Student: The nanobody covers a mostly helical surface, with an adjoining loop, on a type II toxin-antitoxin RelE/ParE family toxin from Hymenobacter.

The target is: MSDSNGQIRSLKIYGDEFWTFYNKQNQKIQDRILWTFRLIREIPVVPEKYLKHLTGTVGLYEIRISAGSDIFRIFCFFDEGRLVIVLNGFQKKTQKTPPNEIERAERLRKQYYEDKAK

The starting binder is: QVQLVESGGGLVQAGGSLRLSCAASGRTSRIIIMGWFRQAPGKEREFVAVVGWNGDDTDYAHSVKGRFTISRDNAKNTVYLQMNSLKPEDTAVYYCAVIIRRSPSRVYMYWGQGTQVTVSS

Predicted structure:
Amino acid sequence: MSDSNGQIRSLKIYGDEFWTFYNKQNQKIQDRILWTFRLIREIPVVPEKYLKHLTGTVGLYEIRISAGSDIFRIFCFFDEGRLVIVLNGFQKKTQKTPPNEIERAERLRKQYYEDKAK
Amino acid sequence: QVQLVESGGGLVQAGGSLRLSCAASGRTSRIIIMGWFRQAPGKEREFVAVVGWNGDDTDYAHSVKGRFTISRDNAKNTVYLQMNSLKPEDTAVYYCAVIIRRSPSRVYMYWGQGTQVTVSS
């Protein structure tokens, strides 16, 4: 087996919103998403072209996917134990991140911690 | 189980060219993405290039764009990296990686053992 390394991060998809987004995408975009998720799991320093802190937020990150001129973002955050919690995804149509997608991610993060505390 | 074998590394003068190859064997159905990474001494492994299933969905690290070309031959399950205009900064161990789809939402990633590229000034 050429891959003897364990993953250095785990990904967990919280809720159904990511899957609704994912299932609407064509196979090229789906493949790029899965590739990027594997990179996040396995590479110690993930290049900013794939994963970057979302400026103006506390601990929210965007997973960055591009195919040609089409741009997609998937919001996530880090929980304890090198766990990446994947929240929502969307296609970016302008240079500015839509505020409602940020609000959706923050709501999902709050819900995640409320569920975890139960 | 999938095995990856890199070849084509070596010593080359600045400005020169090398072509790396990486052949996948074993359970290779549904290889969907192939790519190259590199690791210089004292640095973290970094992305170099990626190519999608059709061979025309490519992407490159900024530092190699315009000098490196990734391609794949699906009949041979092989990915190539043509490296032109090489610089000393390109000196690294180069690793290939592949993603194989096993279910609609789950993939496995396999890495090669790496091939050394050394660019002398």

Numbering is sequential, with no antibody scheme. How is each design judged?

Tutor: Against the template, the best design so far. All structures and outcomes are computed, and none is confirmed by experiment.

Student: Binder V107, in CDR3, rests against target L34 and R38. Should I prioritize V107D?

Tutor: No, predicted binding falls, and no reliable pose emerges. A charge probably sits poorly against the leucine.

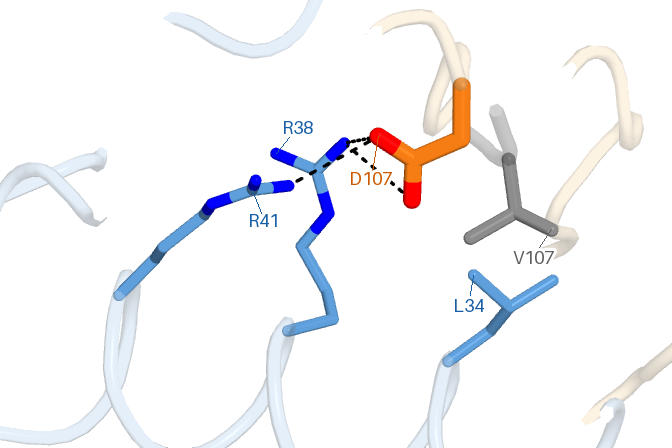
V107D is shown with target L34, R38 and R41 in blue, the old side chain gray and the new one orange. Here and below, any dashes link polar atoms that lie close in one sampled model; the text counts only contacts that most of the models share.

Student: A97, in CDR3, grazes target W35. True or false: A97I changes binding very little.

Tutor: True, as modelled. Isoleucine packs against W35, but binder I99 and V107 lose their packing with target R38, perhaps offsetting that.

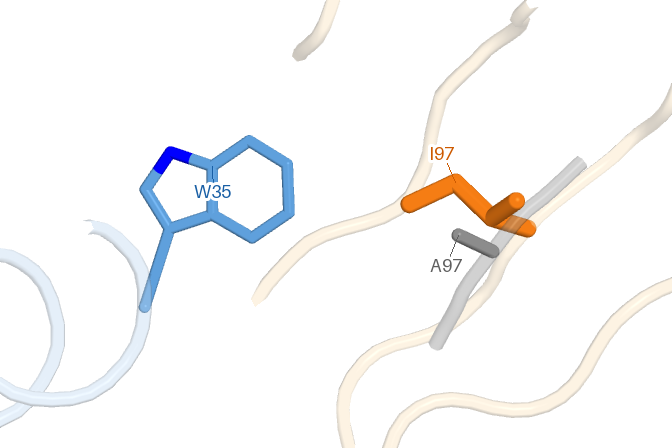
A97I is shown with target W35.

Student: M109, in CDR3, lies against target W35, R38, L39 and E42. Would you keep M109W or drop it?

Tutor: Either way; predicted binding holds steady, so the template stays. Tryptophan retains all those contacts except W35.

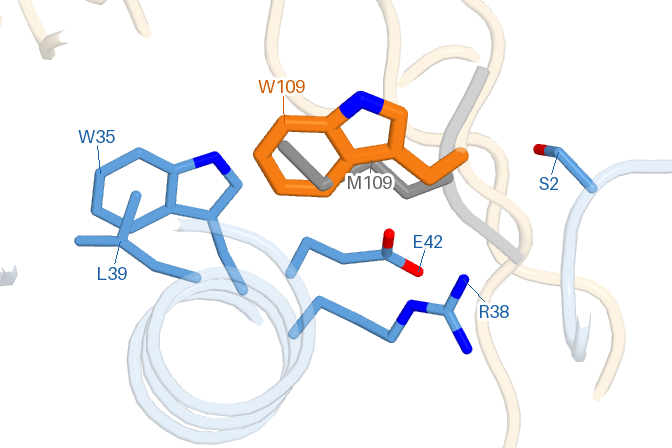
M109W is shown with target S2, W35, R38, L39 and E42.

Student: R101, in CDR3, forms a salt bridge with target D31. Does R101P improve binding?

Tutor: No, predicted binding declines, and the pose is uncertain. Proline cannot form the bridge and may also distort the loop.

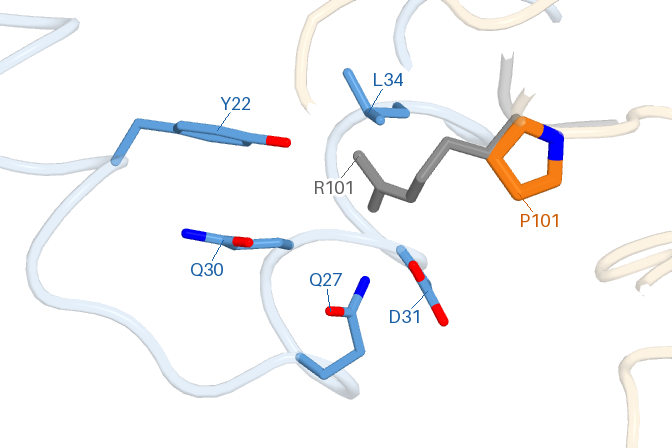
R101P is shown with target Y22, Q27, Q30, D31 and L34.

Student: Should I prioritize R101L, replacing that bridging arginine with leucine?

Tutor: No, expected binding falls, with no dependable pose. Leucine is easier on the backbone than proline, so the missing arginine is the likelier shared cause.

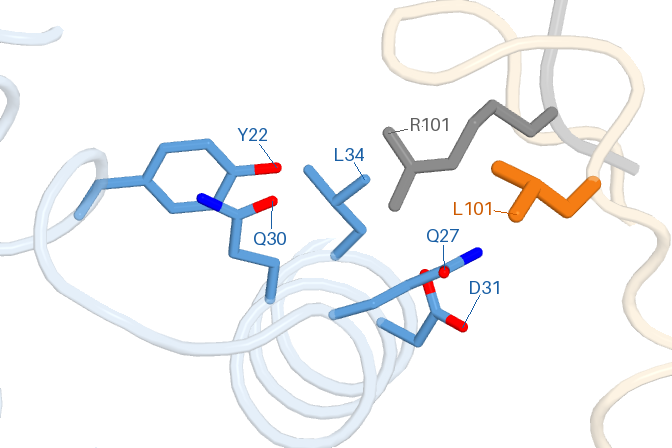
R101L is shown with target Y22, Q27, Q30, D31 and L34.

Student: I32, in CDR1, touches target D31. True or false: I32Y makes little difference.

Tutor: False; computed binding deteriorates. The ring may be too bulky, though there is no trustworthy pose to check.

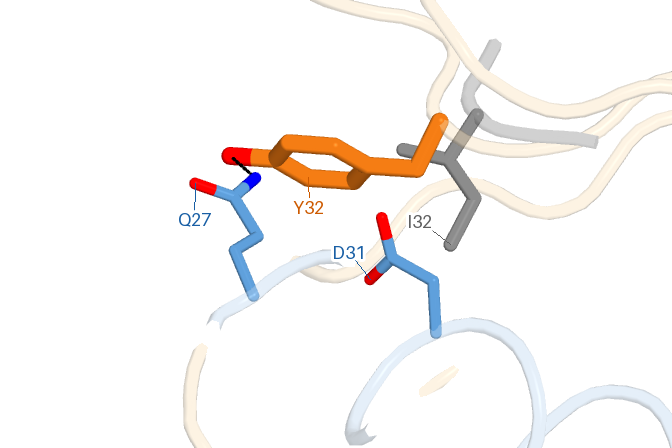
I32Y is shown with target Q27 and D31.

Student: R101Y puts an aromatic ring in place of the arginine paired with target D31. Keep or drop?

Tutor: Drop it; predicted binding suffers and the placement is unclear. Tyrosine's size and hydroxyl apparently cannot replace a long, positive side chain.

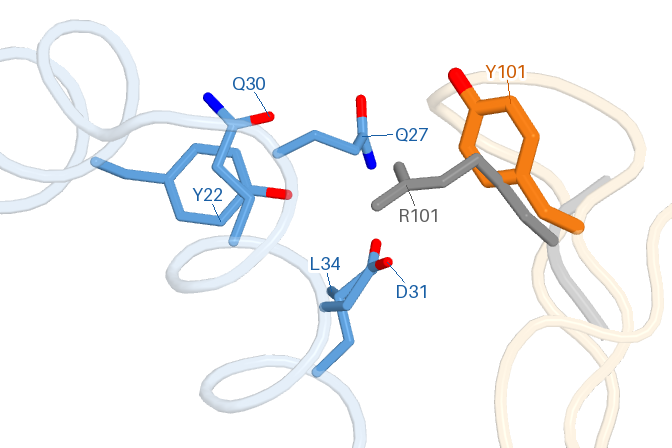
R101Y is shown with target Y22, Q27, Q30, D31 and L34.

Student: Binder G35, in CDR1, just brushes target W35. Does G35Y improve on the template?

Tutor: No, predicted binding declines sharply, with no credible pose. Glycine probably leaves room for the target's tryptophan.

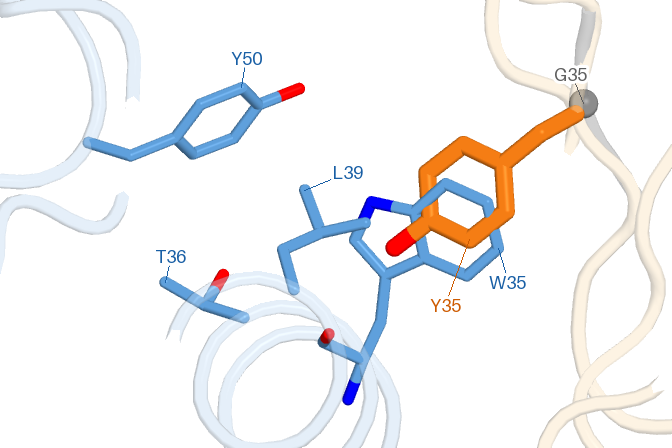
G35Y is laid onto the earlier design's pose beside target W35, T36, L39 and Y50.

Student: Should I prioritize M109L, at the methionine touching target W35, R38, L39 and E42?

Tutor: No particular reason; modelled binding is about level. Leucine keeps all but L39, suggesting that several hydrophobic shapes fit here.

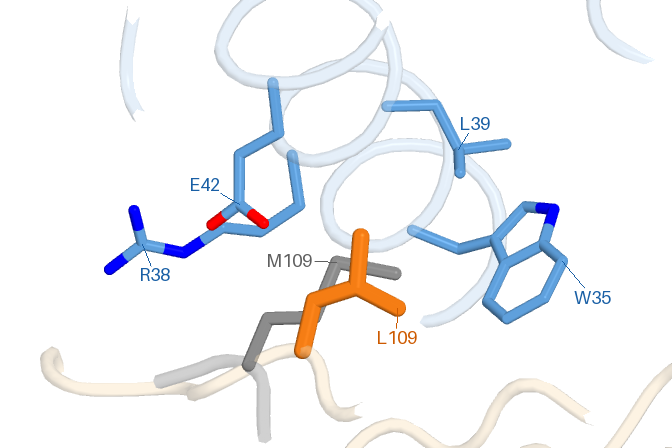
M109L is shown with target W35, R38, L39 and E42.

Student: True or false: G35R, at the glycine grazing target W35, changes little.

Tutor: False; predicted binding deteriorates greatly, leaving no reliable pose. Aromatic and charged replacements both do badly, which points to lack of space.

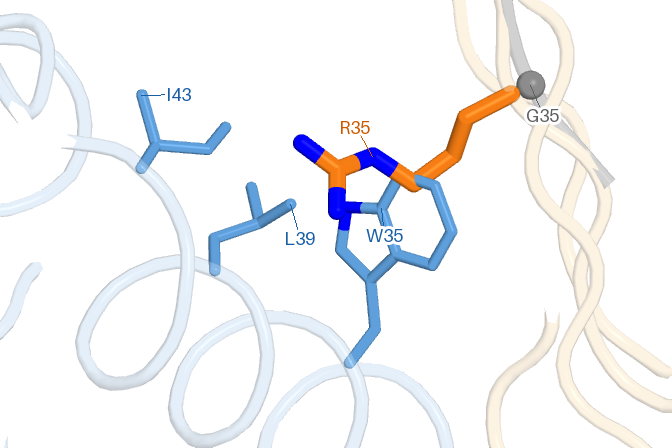
G35R is laid onto the earlier design's pose beside target W35, L39 and I43.

Student: R101D reverses the charge paired with target D31. Would you keep it?

Tutor: Drop it; expected binding suffers and the pose is unresolved. Repulsion may contribute, but neutral replacements also lose, so removing arginine could be enough.

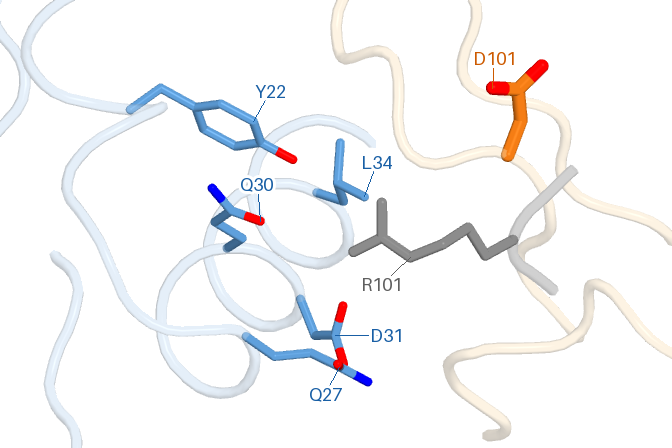
R101D is shown with target Y22, Q27, Q30, D31 and L34.

Student: R106, in CDR3, sits near the similarly charged target R41. Does R106D improve binding?

Tutor: Yes, predicted binding improves greatly, and this becomes the template. D106 forms a salt bridge with target R38, so attraction likely replaces repulsion. Some packing is lost elsewhere, but binder R101 gains a hydrogen bond to target Y22, and binder V107 a backbone hydrogen bond to target R38.

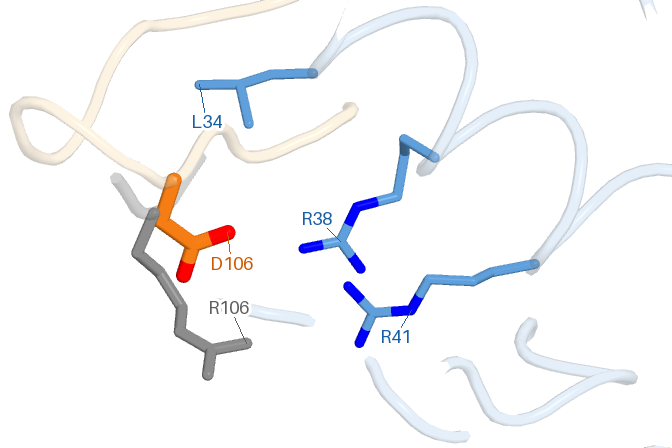
R106D is shown with target L34, R38 and R41.

Student: P104, in CDR3, makes a backbone hydrogen bond to target Y22. Should I prioritize P104R?

Tutor: No particular reason; computed binding is about the same. The bond survives, presumably because it needs only the backbone.

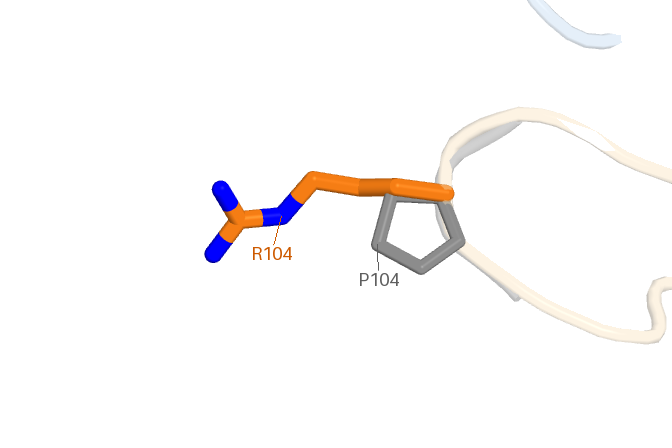
P104R is shown with no target residue close enough to draw.

Student: I99, in CDR3, leans on target W35. True or false: I99V changes little.

Tutor: False; predicted binding improves, and I99V joins R106D in the template. Valine also rests on W35, so the contacts don't explain the gain.

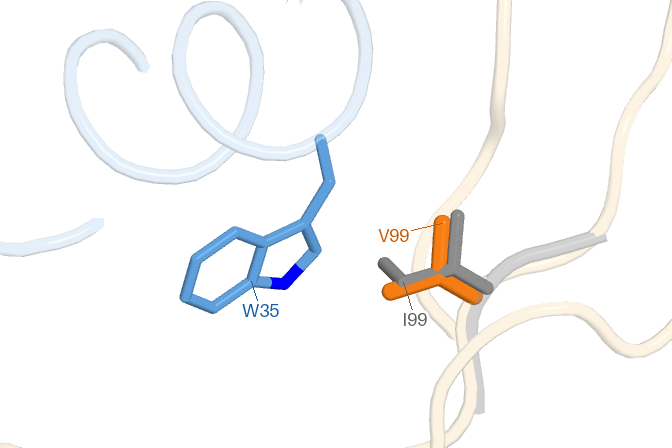
I99V is shown with target W35.

Student: R102, in CDR3, lies near the positive target R38. Keep R102K or drop it?

Tutor: Either way; expected binding hardly shifts, and the template retains arginine. Lysine preserves the charge and makes no consistent target contact.

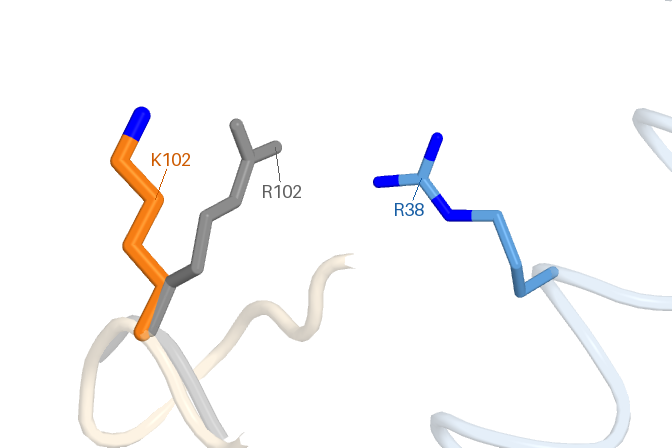
R102K is shown with target R38.

Student: G52, in CDR2, scarcely reaches target R32. Does G52W improve binding?

Tutor: Yes, by a large predicted margin, so the template takes it too. Tryptophan packs against target D31, R32 and W35, probably filling space that glycine leaves empty. Unlike binder G35, this glycine seems to have room beside it.

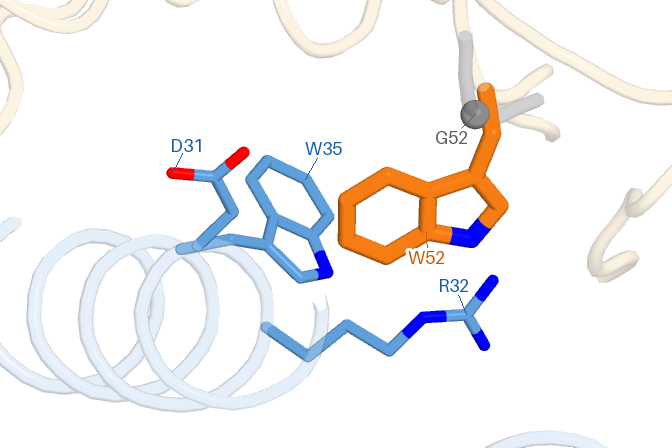
G52W is shown with target D31, R32 and W35.

Student: D59, in CDR2, packs and forms a salt bridge with target K49, and hydrogen-bonds to target Y50. Should I prioritize D59K?

Tutor: No, modelled binding falls. Lysine only skims Y50, and binder F47 loses its packing there too. Reversing the charge likely breaks the pairing that holds this target loop.

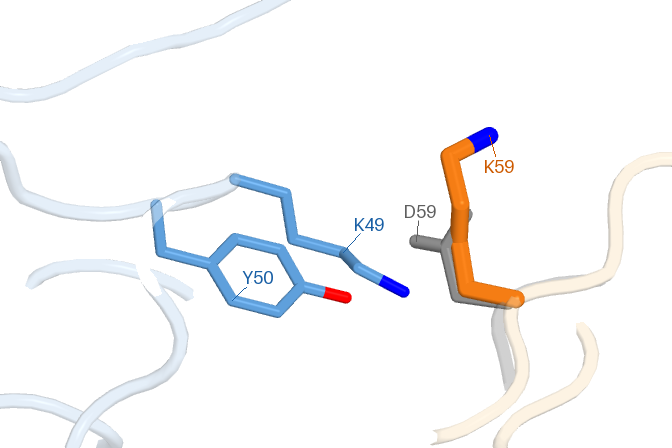
D59K is shown with target K49 and Y50.

Student: In the current template, M109 touches target W35, R38 and E42. True or false: M109W changes little here.

Tutor: True, by prediction, so methionine stays. Tryptophan keeps those contacts and adds target L39, plus backbone hydrogen bonds with target D3 and S4. However, binder D106 loses its salt bridges to target R38 and R41, which may cancel the benefit.

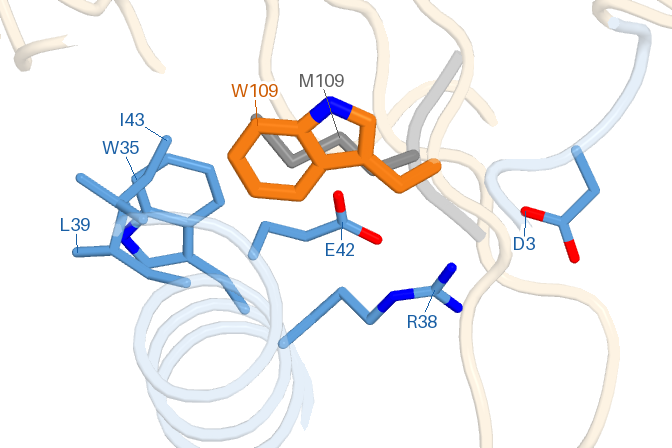
M109W is shown with target D3, W35, R38, L39, E42 and I43.

Student: R101 now bridges to target D31, hydrogen-bonds to target Y22 and Q30, and rests on target L34. Would you keep R101S?

Tutor: Drop it; predicted binding suffers. Serine merely grazes L34, and binder P104, S105 and D106 lose interactions with target Y22, W19 and R38, respectively. Arginine appears to anchor this stretch of CDR3.

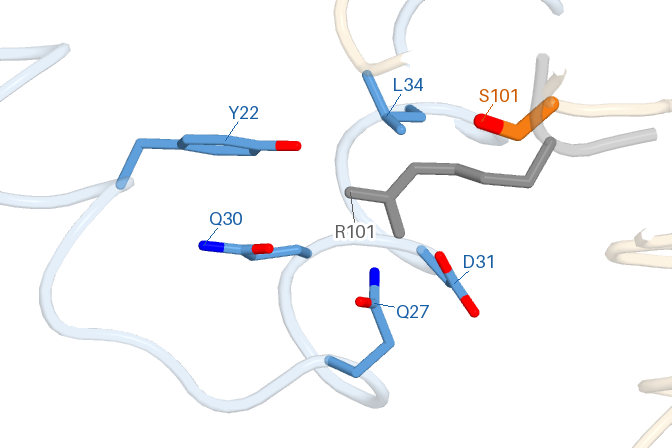
R101S is shown with target Y22, Q27, Q30, D31 and L34.

Student: Which design is best overall?

Tutor: The one carrying G52W, I99V and R106D. It is predicted to bind far better than the start, with a confidently modelled interface.

Its sequence is: QVQLVESGGGLVQAGGSLRLSCAASGRTSRIIIMGWFRQAPGKEREFVAVVWWNGDDTDYAHSVKGRFTISRDNAKNTVYLQMNSLKPEDTAVYYCAVVIRRSPSDVYMYWGQGTQVTVSS

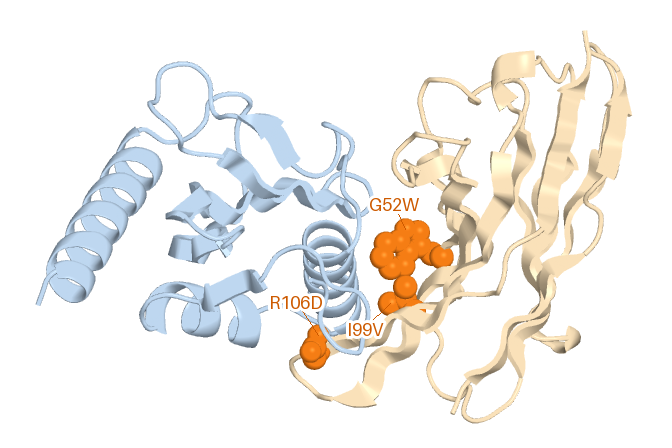
The final complex is shown with the target pale blue, the binder pale orange, and the G52W, I99V and R106D side chains as orange spheres.

Student: What does this target want from a binder?

Tutor: The predictions favor hydrophobic packing around target W35, supplied by binder I33, V50, W52, V99 and M109. The preferred size depends on position: a large ring at 52, valine over isoleucine at 99, and methionine, leucine or tryptophan about equally at 109. Framework F37, F47 and W111 extend the packing to target L39, I43, P47 and Y50, though no edit tests them.

Around that patch, they favor complementary charges: binder R101 against target D31, binder D106 against target R38 and R41, and binder D59 against target K49.

They argue against replacing binder R101, putting positive charge at binder positions 59 or 106, or placing aspartate at 107 or tyrosine at 32. Above all, they favor keeping bulky side chains out of binder position 35, where glycine seems to leave the space that target W35 needs.